Engineer: The target is a Roadblock/LC7 domain-containing protein from Rhodobacterales.

Target sequence: MKIQDHLDQLRKSSFGCNLAAFGDISSGLILRSSSDRPCPRELLDSLCEDAIRCFALADRHSRPEGTESDVYGASVISFTARRSHVFARNDTETDDVVCAIIEQAQAIDPVLRAARETAEKISEDST

Starting minibinder: MFIKITKLDDGDIQVIIIPDGSISASLLELIQRLLENPDRFEEIAAEIAEELASEGNPLYPELDR

This is the structural model for those sequences.
């Protein structure tokens, strides 16, 4: 299954997700995207930059005792008044990121779970 | 759970969450209220801190005004 197919499934399986993307935070590039609307490169570039900043924050801040799971910090959520972003990577050591843009905050938990699964599946399908 | 609340240069608010599980509906409602009411930043940010404490999360959201 190709990366594009995984992104299409993420977007279509989640009511309220209008864009899914796959990128590399080490290079700052979005490599694939799935959207039902035109998606300018500037939007994709800013999305990847936001992911980089969010994960830099997560990497700096160890979190509460009792929540030291092996995947803590592999997901980050960013809210503004205009849009909500979900960023997921397979673990804190990988540079591959799955990004999602969400219209409704109530969809955040299912989209977060789906984005993490998508990141895992893409990692498993790599040749 | 870590939450950082920042006031951006254009006056918009950004909320960044590093989740450790599901995010409660009540917390999401407060976050949406904060984002829609930047003029009540201190009041609503304090309500978010109270909600985090009641959920057993750390009380240290970073607030910047």
């Amino acid at each position: 299954m190709k990366i594009q197919d995984h992104l299409d499934q993420l977007r279509k399986s989640s009511f309220g997700c209008n864009l899914a993307a796959f990128g590399d935070i080490s290079s700052g590039l979005i490599l694939r995207s799935s959207s039902d609307r035109p998606c300018p490169r500037e939007l994709l570039d800013s999305l990847c930059e936001d992911a980089i900043r969010c994960f830099a924050l997560a990497d700096r801040h160890s979190r509460p005792e009792g929540t030291e799971s092996d995947v803590y910090g592999a997901s980050v959520i960013s809210f503004t008044a205009r849009r909500s972003h979900v960023f997921a990577r397979n673990d804190t050591e990988t540079d591959d990121v799955v990004c999602a843009i969400i219209e409704q905050a109530q969809a955040i938990d299912p989209v977060l779970r789906a984005a993490r699964e998508t990141a895992e599946k893409i990692s498993e399908d790599s040749t | 759970m870590f939450i950082k609340i920042t006031k951006l240069d254009d006056g918009d608010i950004q909320v960044i969450i590093i989740p450790d599980g599901s995010i409660s509906a009540s917390l999401l409602e407060l976050i949406q209220r904060l984002l829609e009411n930047p003029d009540r930043f201190e009041e609503i940010a304090a309500e978010i801190a109270e909600e985090l404490a009641s959920e057993g999360n750390p009380l240290y959201p970073e607030l910047d005004r």

Analyst: All structures and binding changes here are computed predictions, not laboratory measurements.

Engineer: What happens if the binder changes lysine 4 to leucine and proline 19 to glycine?

Analyst: Predicted affinity is lower. Leu4 keeps Lys4's contact with target Leu57 and removes a like charge near target Arg60. But loop residue Pro19 rests against target Ser75 and Leu112, whereas glycine hardly reaches the surface. Lost packing and a floppier loop may outweigh the charge relief.

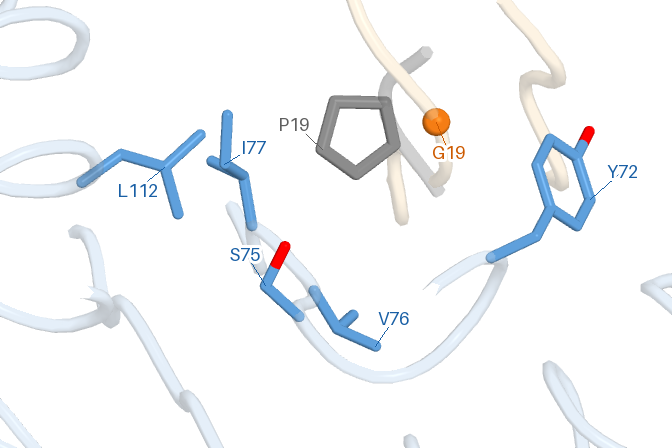
Proline 19 to glycine, with the old side chain gray, the new residue orange, and target residues including Ser75 and Leu112 blue. In every panel, a dashed line is a polar contact in that particular model; the text goes by what most predictions agree on, which may be fewer bonds.

Engineer: How about isoleucine 23 to tyrosine with proline 58 to valine?

Analyst: This also lowers predicted affinity. Tyr23 hydrogen-bonds to target Asp109, as Ile23's backbone does, and binder position 58 has no lasting contact either way. Binder Pro19 and Leu28 lose packing, which might explain the decline.

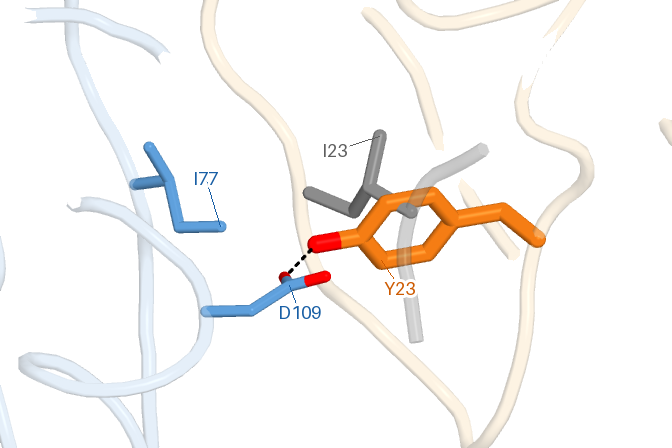
Isoleucine 23 to tyrosine, near target Ile77 and Asp109.

Engineer: And proline 19 to methionine with isoleucine 23 to leucine?

Analyst: Predicted affinity falls. Met19 adds backbone bonds to target Gly73 and Ser75, while Leu23 trades the bond to target Asp109 for contact with target Phe79. Extra contacts may not compensate for proline's rigidity.

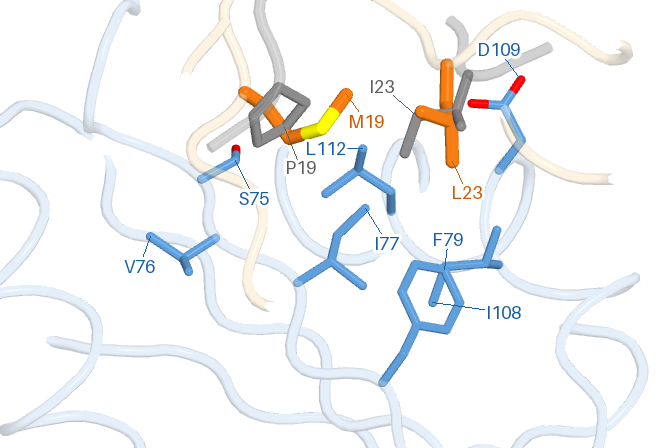
Proline 19 to methionine and isoleucine 23 to leucine, near target Ser75, Phe79 and Asp109.

Engineer: What about proline 19 to tyrosine and leucine 28 to glutamine?

Analyst: Predicted affinity is far lower. Tyr19 hydrogen-bonds to target Asp109, but binder Ile23 stops doing so. In the binder's first helix, Leu28 lies against target Phe79 and Ile108, a greasy patch that polar glutamine mostly abandons. Either edit could be costly.

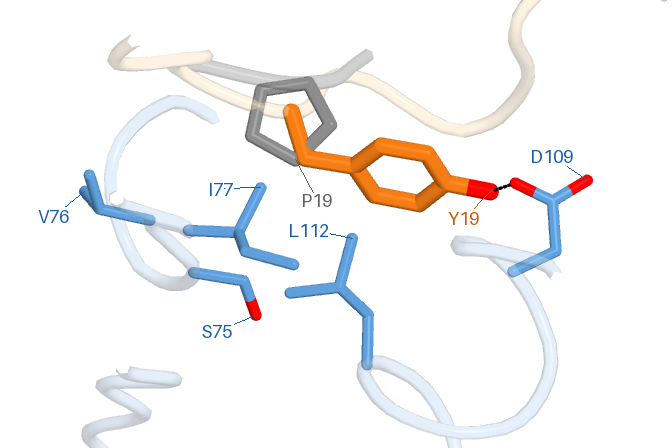
Proline 19 to tyrosine, near target Ser75, Asp109 and Leu112.

Engineer: Suppose we take proline 19 to alanine and leucine 35 to methionine?

Analyst: That gives a large drop in predicted affinity. Ala19 makes a backbone bond to target Ser75 but loses proline's packing. Met35, in the first helix, retains target Phe79 and Thr80 but lets go of Ala81. Both sites seem to fit less snugly.

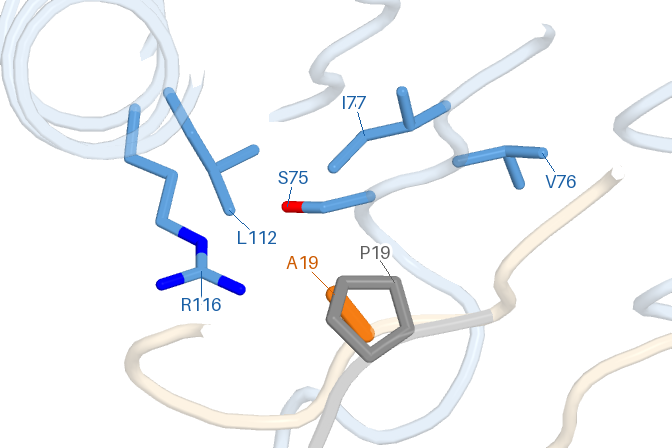
Proline 19 to alanine, near target Ser75 and Leu112.

Engineer: Isoleucine 13 to valine, with leucine 35 to asparagine?

Analyst: The candidate has lower predicted affinity. Binder position 13 only grazes the target in either form. Asn35 keeps just target Ala81, and binder Leu28 also leaves target Phe79, so that aromatic ring probably loses useful hydrophobic cover.

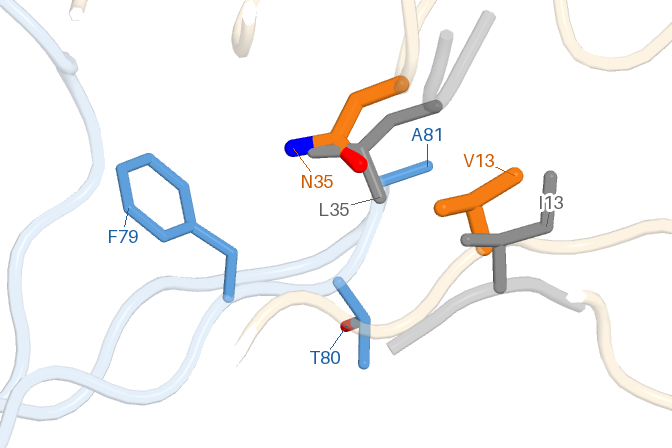
Leucine 35 to asparagine and isoleucine 13 to valine, beside target Phe79, Thr80 and Ala81.

Engineer: What do isoleucine 17 to valine and isoleucine 23 to valine do?

Analyst: Predicted affinity is essentially unchanged, so the starting sequence remains the working design. Val17, in the binder's second strand, preserves the backbone pairing with target Ile77 and contact with Phe79. Val23 still bonds to target Asp109. The smaller branched side chains appear sufficient.

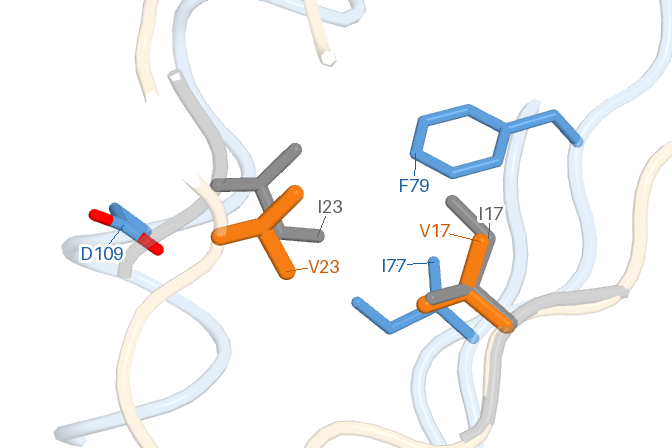
Isoleucines 17 and 23 to valine, near target Ile77, Phe79 and Asp109.

Engineer: And phenylalanine 2 to glutamate with leucine 35 to asparagine?

Analyst: Predicted affinity goes down. Phe2, in the first strand, covers target Leu57 and His61, while glutamate keeps only His61. The binder shifts, and Asn35 meets target Ala105 instead of the Phe79 patch. Both edits remove hydrophobic surface, plausibly loosening the fit.

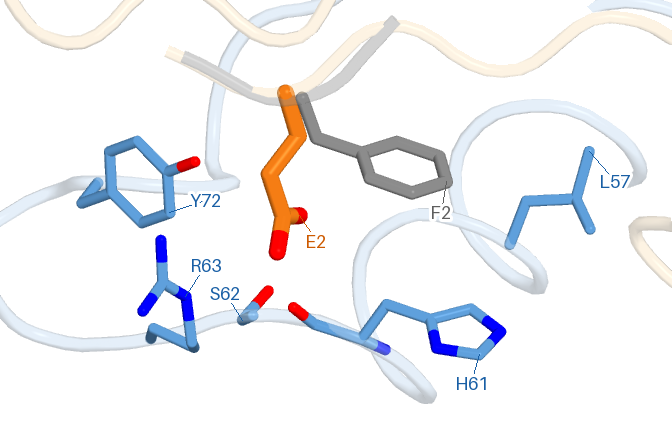
Phenylalanine 2 to glutamate, near target Leu57 and His61.

Engineer: How does isoleucine 18 to leucine fare with proline 19 to valine?

Analyst: Much lower predicted affinity results. At the end of the second strand, Leu18 keeps target Ala58 but exchanges Tyr72 for Val76. Val19 still touches target Leu112. The contacts hardly explain so large a loss, though every Pro19 replacement so far accompanies a decline.

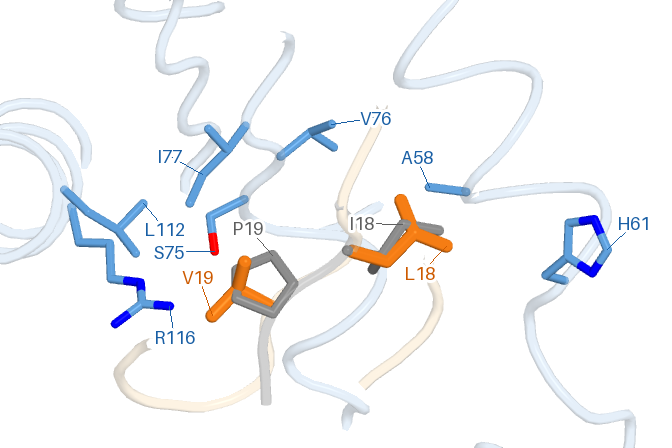
Isoleucine 18 to leucine and proline 19 to valine, near target Ala58, Val76 and Leu112.

Engineer: What about glutamine 14 to glutamate and isoleucine 16 to valine?

Analyst: Predicted affinity is higher, and this becomes the working design. On the second strand, Glu14 keeps glutamine's contacts with target Ser78 and Thr80 and adds salt bridges to target Arg53 and Arg83. Val16 touches target Cys54 and Leu57, as isoleucine does. Complementary charge is a plausible reason, but neither edit is tested alone.

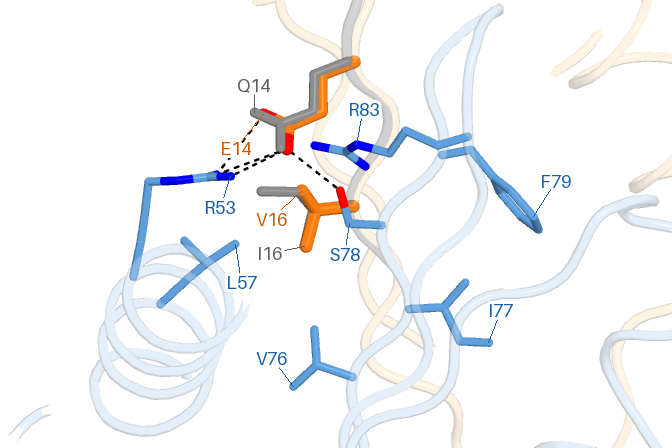
Glutamine 14 to glutamate and isoleucine 16 to valine, near target Arg53, Leu57 and Arg83.

Engineer: From there, valine 16 to isoleucine and isoleucine 17 to threonine?

Analyst: Predicted affinity is lower than the working design's. Both positions keep their partners, but binder Glu14 loses target Ser78 and Thr80, and binder Asp12 loses a salt bridge to target Arg82. Threonine's hydroxyl may also be poorly suited to target Phe79.

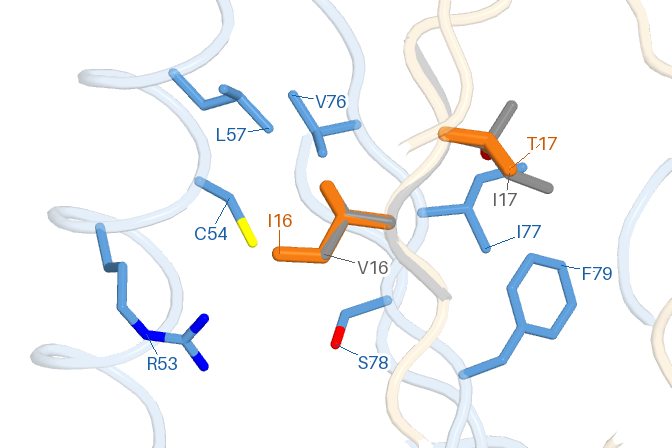
Valine 16 to isoleucine and isoleucine 17 to threonine, near target Cys54, Leu57 and Phe79.

Engineer: Phenylalanine 2 to lysine, with isoleucine 18 to lysine?

Analyst: Again, predicted affinity is lower. Lys2 gives up target Leu57, and Lys18 gives up target Tyr72. With either charge tried at position 2, contact with Leu57 disappears, suggesting this surface prefers nonpolar partners.

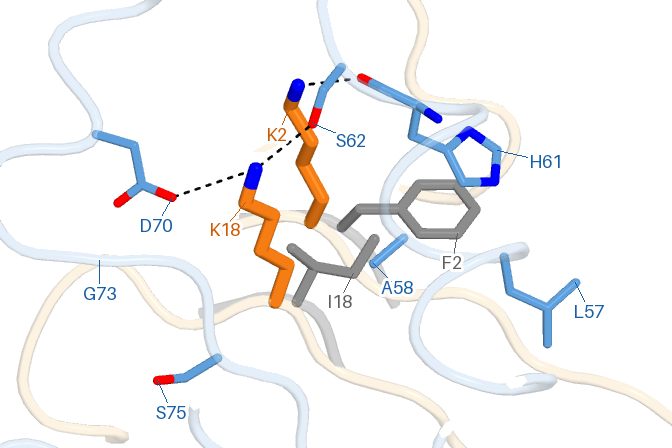
Isoleucine 18 and phenylalanine 2 to lysine, near target Leu57, Ala58 and His61.

Engineer: What of isoleucine 18 to valine and glutamine 32 to leucine?

Analyst: Predicted affinity stays about level, and neither edit is kept. Val18 retains target Ala58 and Tyr72 and adds Val76. Helical Leu32 sits more firmly on target Ala105 than glutamine does, but binder Leu28 loses target Ile108, perhaps offsetting the gains.

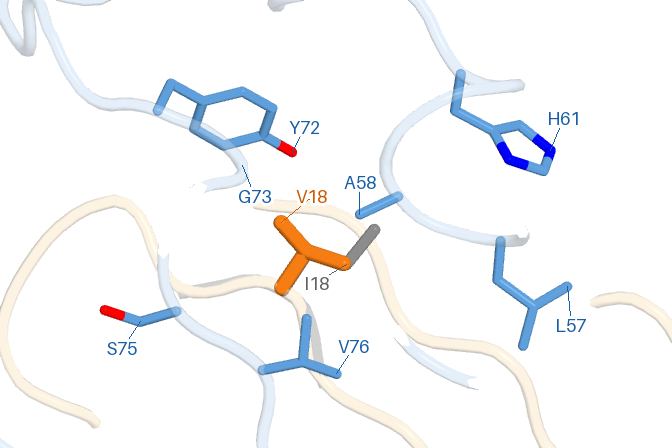
Isoleucine 18 to valine, near target Ala58, Tyr72 and Val76.

Engineer: And isoleucine 17 to valine with leucine 34 to isoleucine?

Analyst: Predicted affinity rises, so both enter the working design. Val17 keeps isoleucine's contacts, and helical position 34 has no consistent target partner. Binder Val15 and Ile23 gain contact with target Phe79, hinting at better packing. Since Val17 appears earlier in a neutral candidate, it cannot simply take the credit.

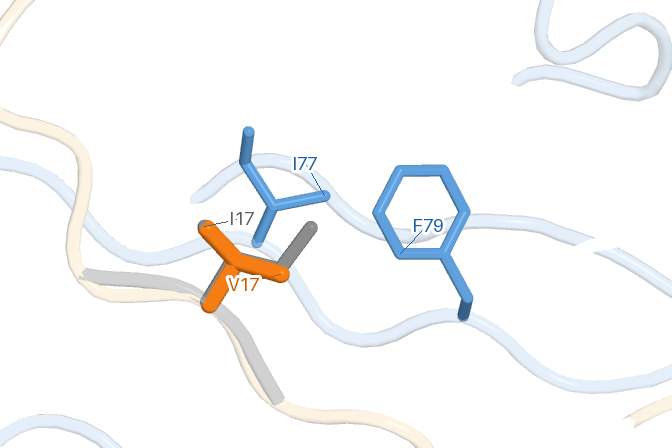
Isoleucine 17 to valine, beside target Ile77 and Phe79.

Engineer: How about valine 17 to phenylalanine and leucine 28 to methionine?

Analyst: Predicted affinity falls sharply. Phe17 keeps its backbone pairing but lies against target Ile77 instead of Phe79, and Met28 loses target Ile108. Binder Ile23 leaves Phe79 too. The bulky ring may crowd this hydrophobic cluster.

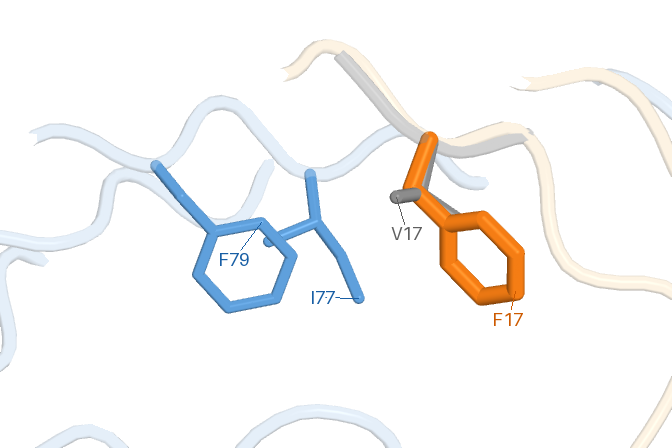
Valine 17 to phenylalanine, beside target Ile77 and Phe79.

Engineer: What about glutamate 36 to arginine and tyrosine 60 to glutamate?

Analyst: The pair gives higher predicted affinity and joins the working design. Neither position, in the first helix and a loop respectively, holds a target contact before or after. Binder Ile23 regains its backbone bond to target Asp109, but the contacts offer no direct explanation.

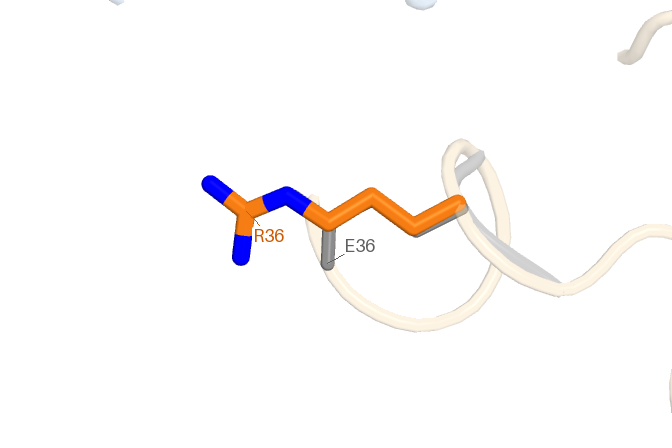
Glutamate 36 to arginine, with no target residue close enough to draw.

Engineer: Which design is best overall?

Analyst: That last candidate, carrying Glu14, Val16, Val17, Ile34, Arg36 and Glu60. Its modelled interface is confident, and its predicted affinity is far higher than at the start.

Final sequence: MFIKITKLDDGDIEVVVIPDGSISASLLELIQRILRNPDRFEEIAAEIAEELASEGNPLEPELDR

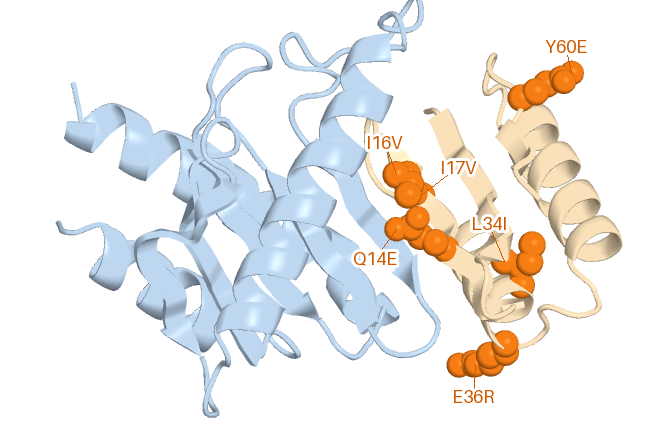
The final complex, with the target pale blue, the binder pale orange, and side chains that differ from the start as orange spheres.

Engineer: What does this target want from a binder?

Analyst: The predictions favor a strand pairing through binder positions 15 and 17 with target Phe79 and Ile77. Compact nonpolar side chains there, supported by binder Ile23, Leu28, Ile31 and Leu35, surround Phe79. Binder Phe2, Val16 and Ile18 cover the target helix around Leu57, an acid at 14 meets target Arg53, and Pro19 rests on target Ser75 and Leu112.

Although the edits all come in pairs, the pattern argues against replacing Pro19, Leu28 or Leu35, putting charges at 2 or 18, or placing a bulky or polar side chain at 17.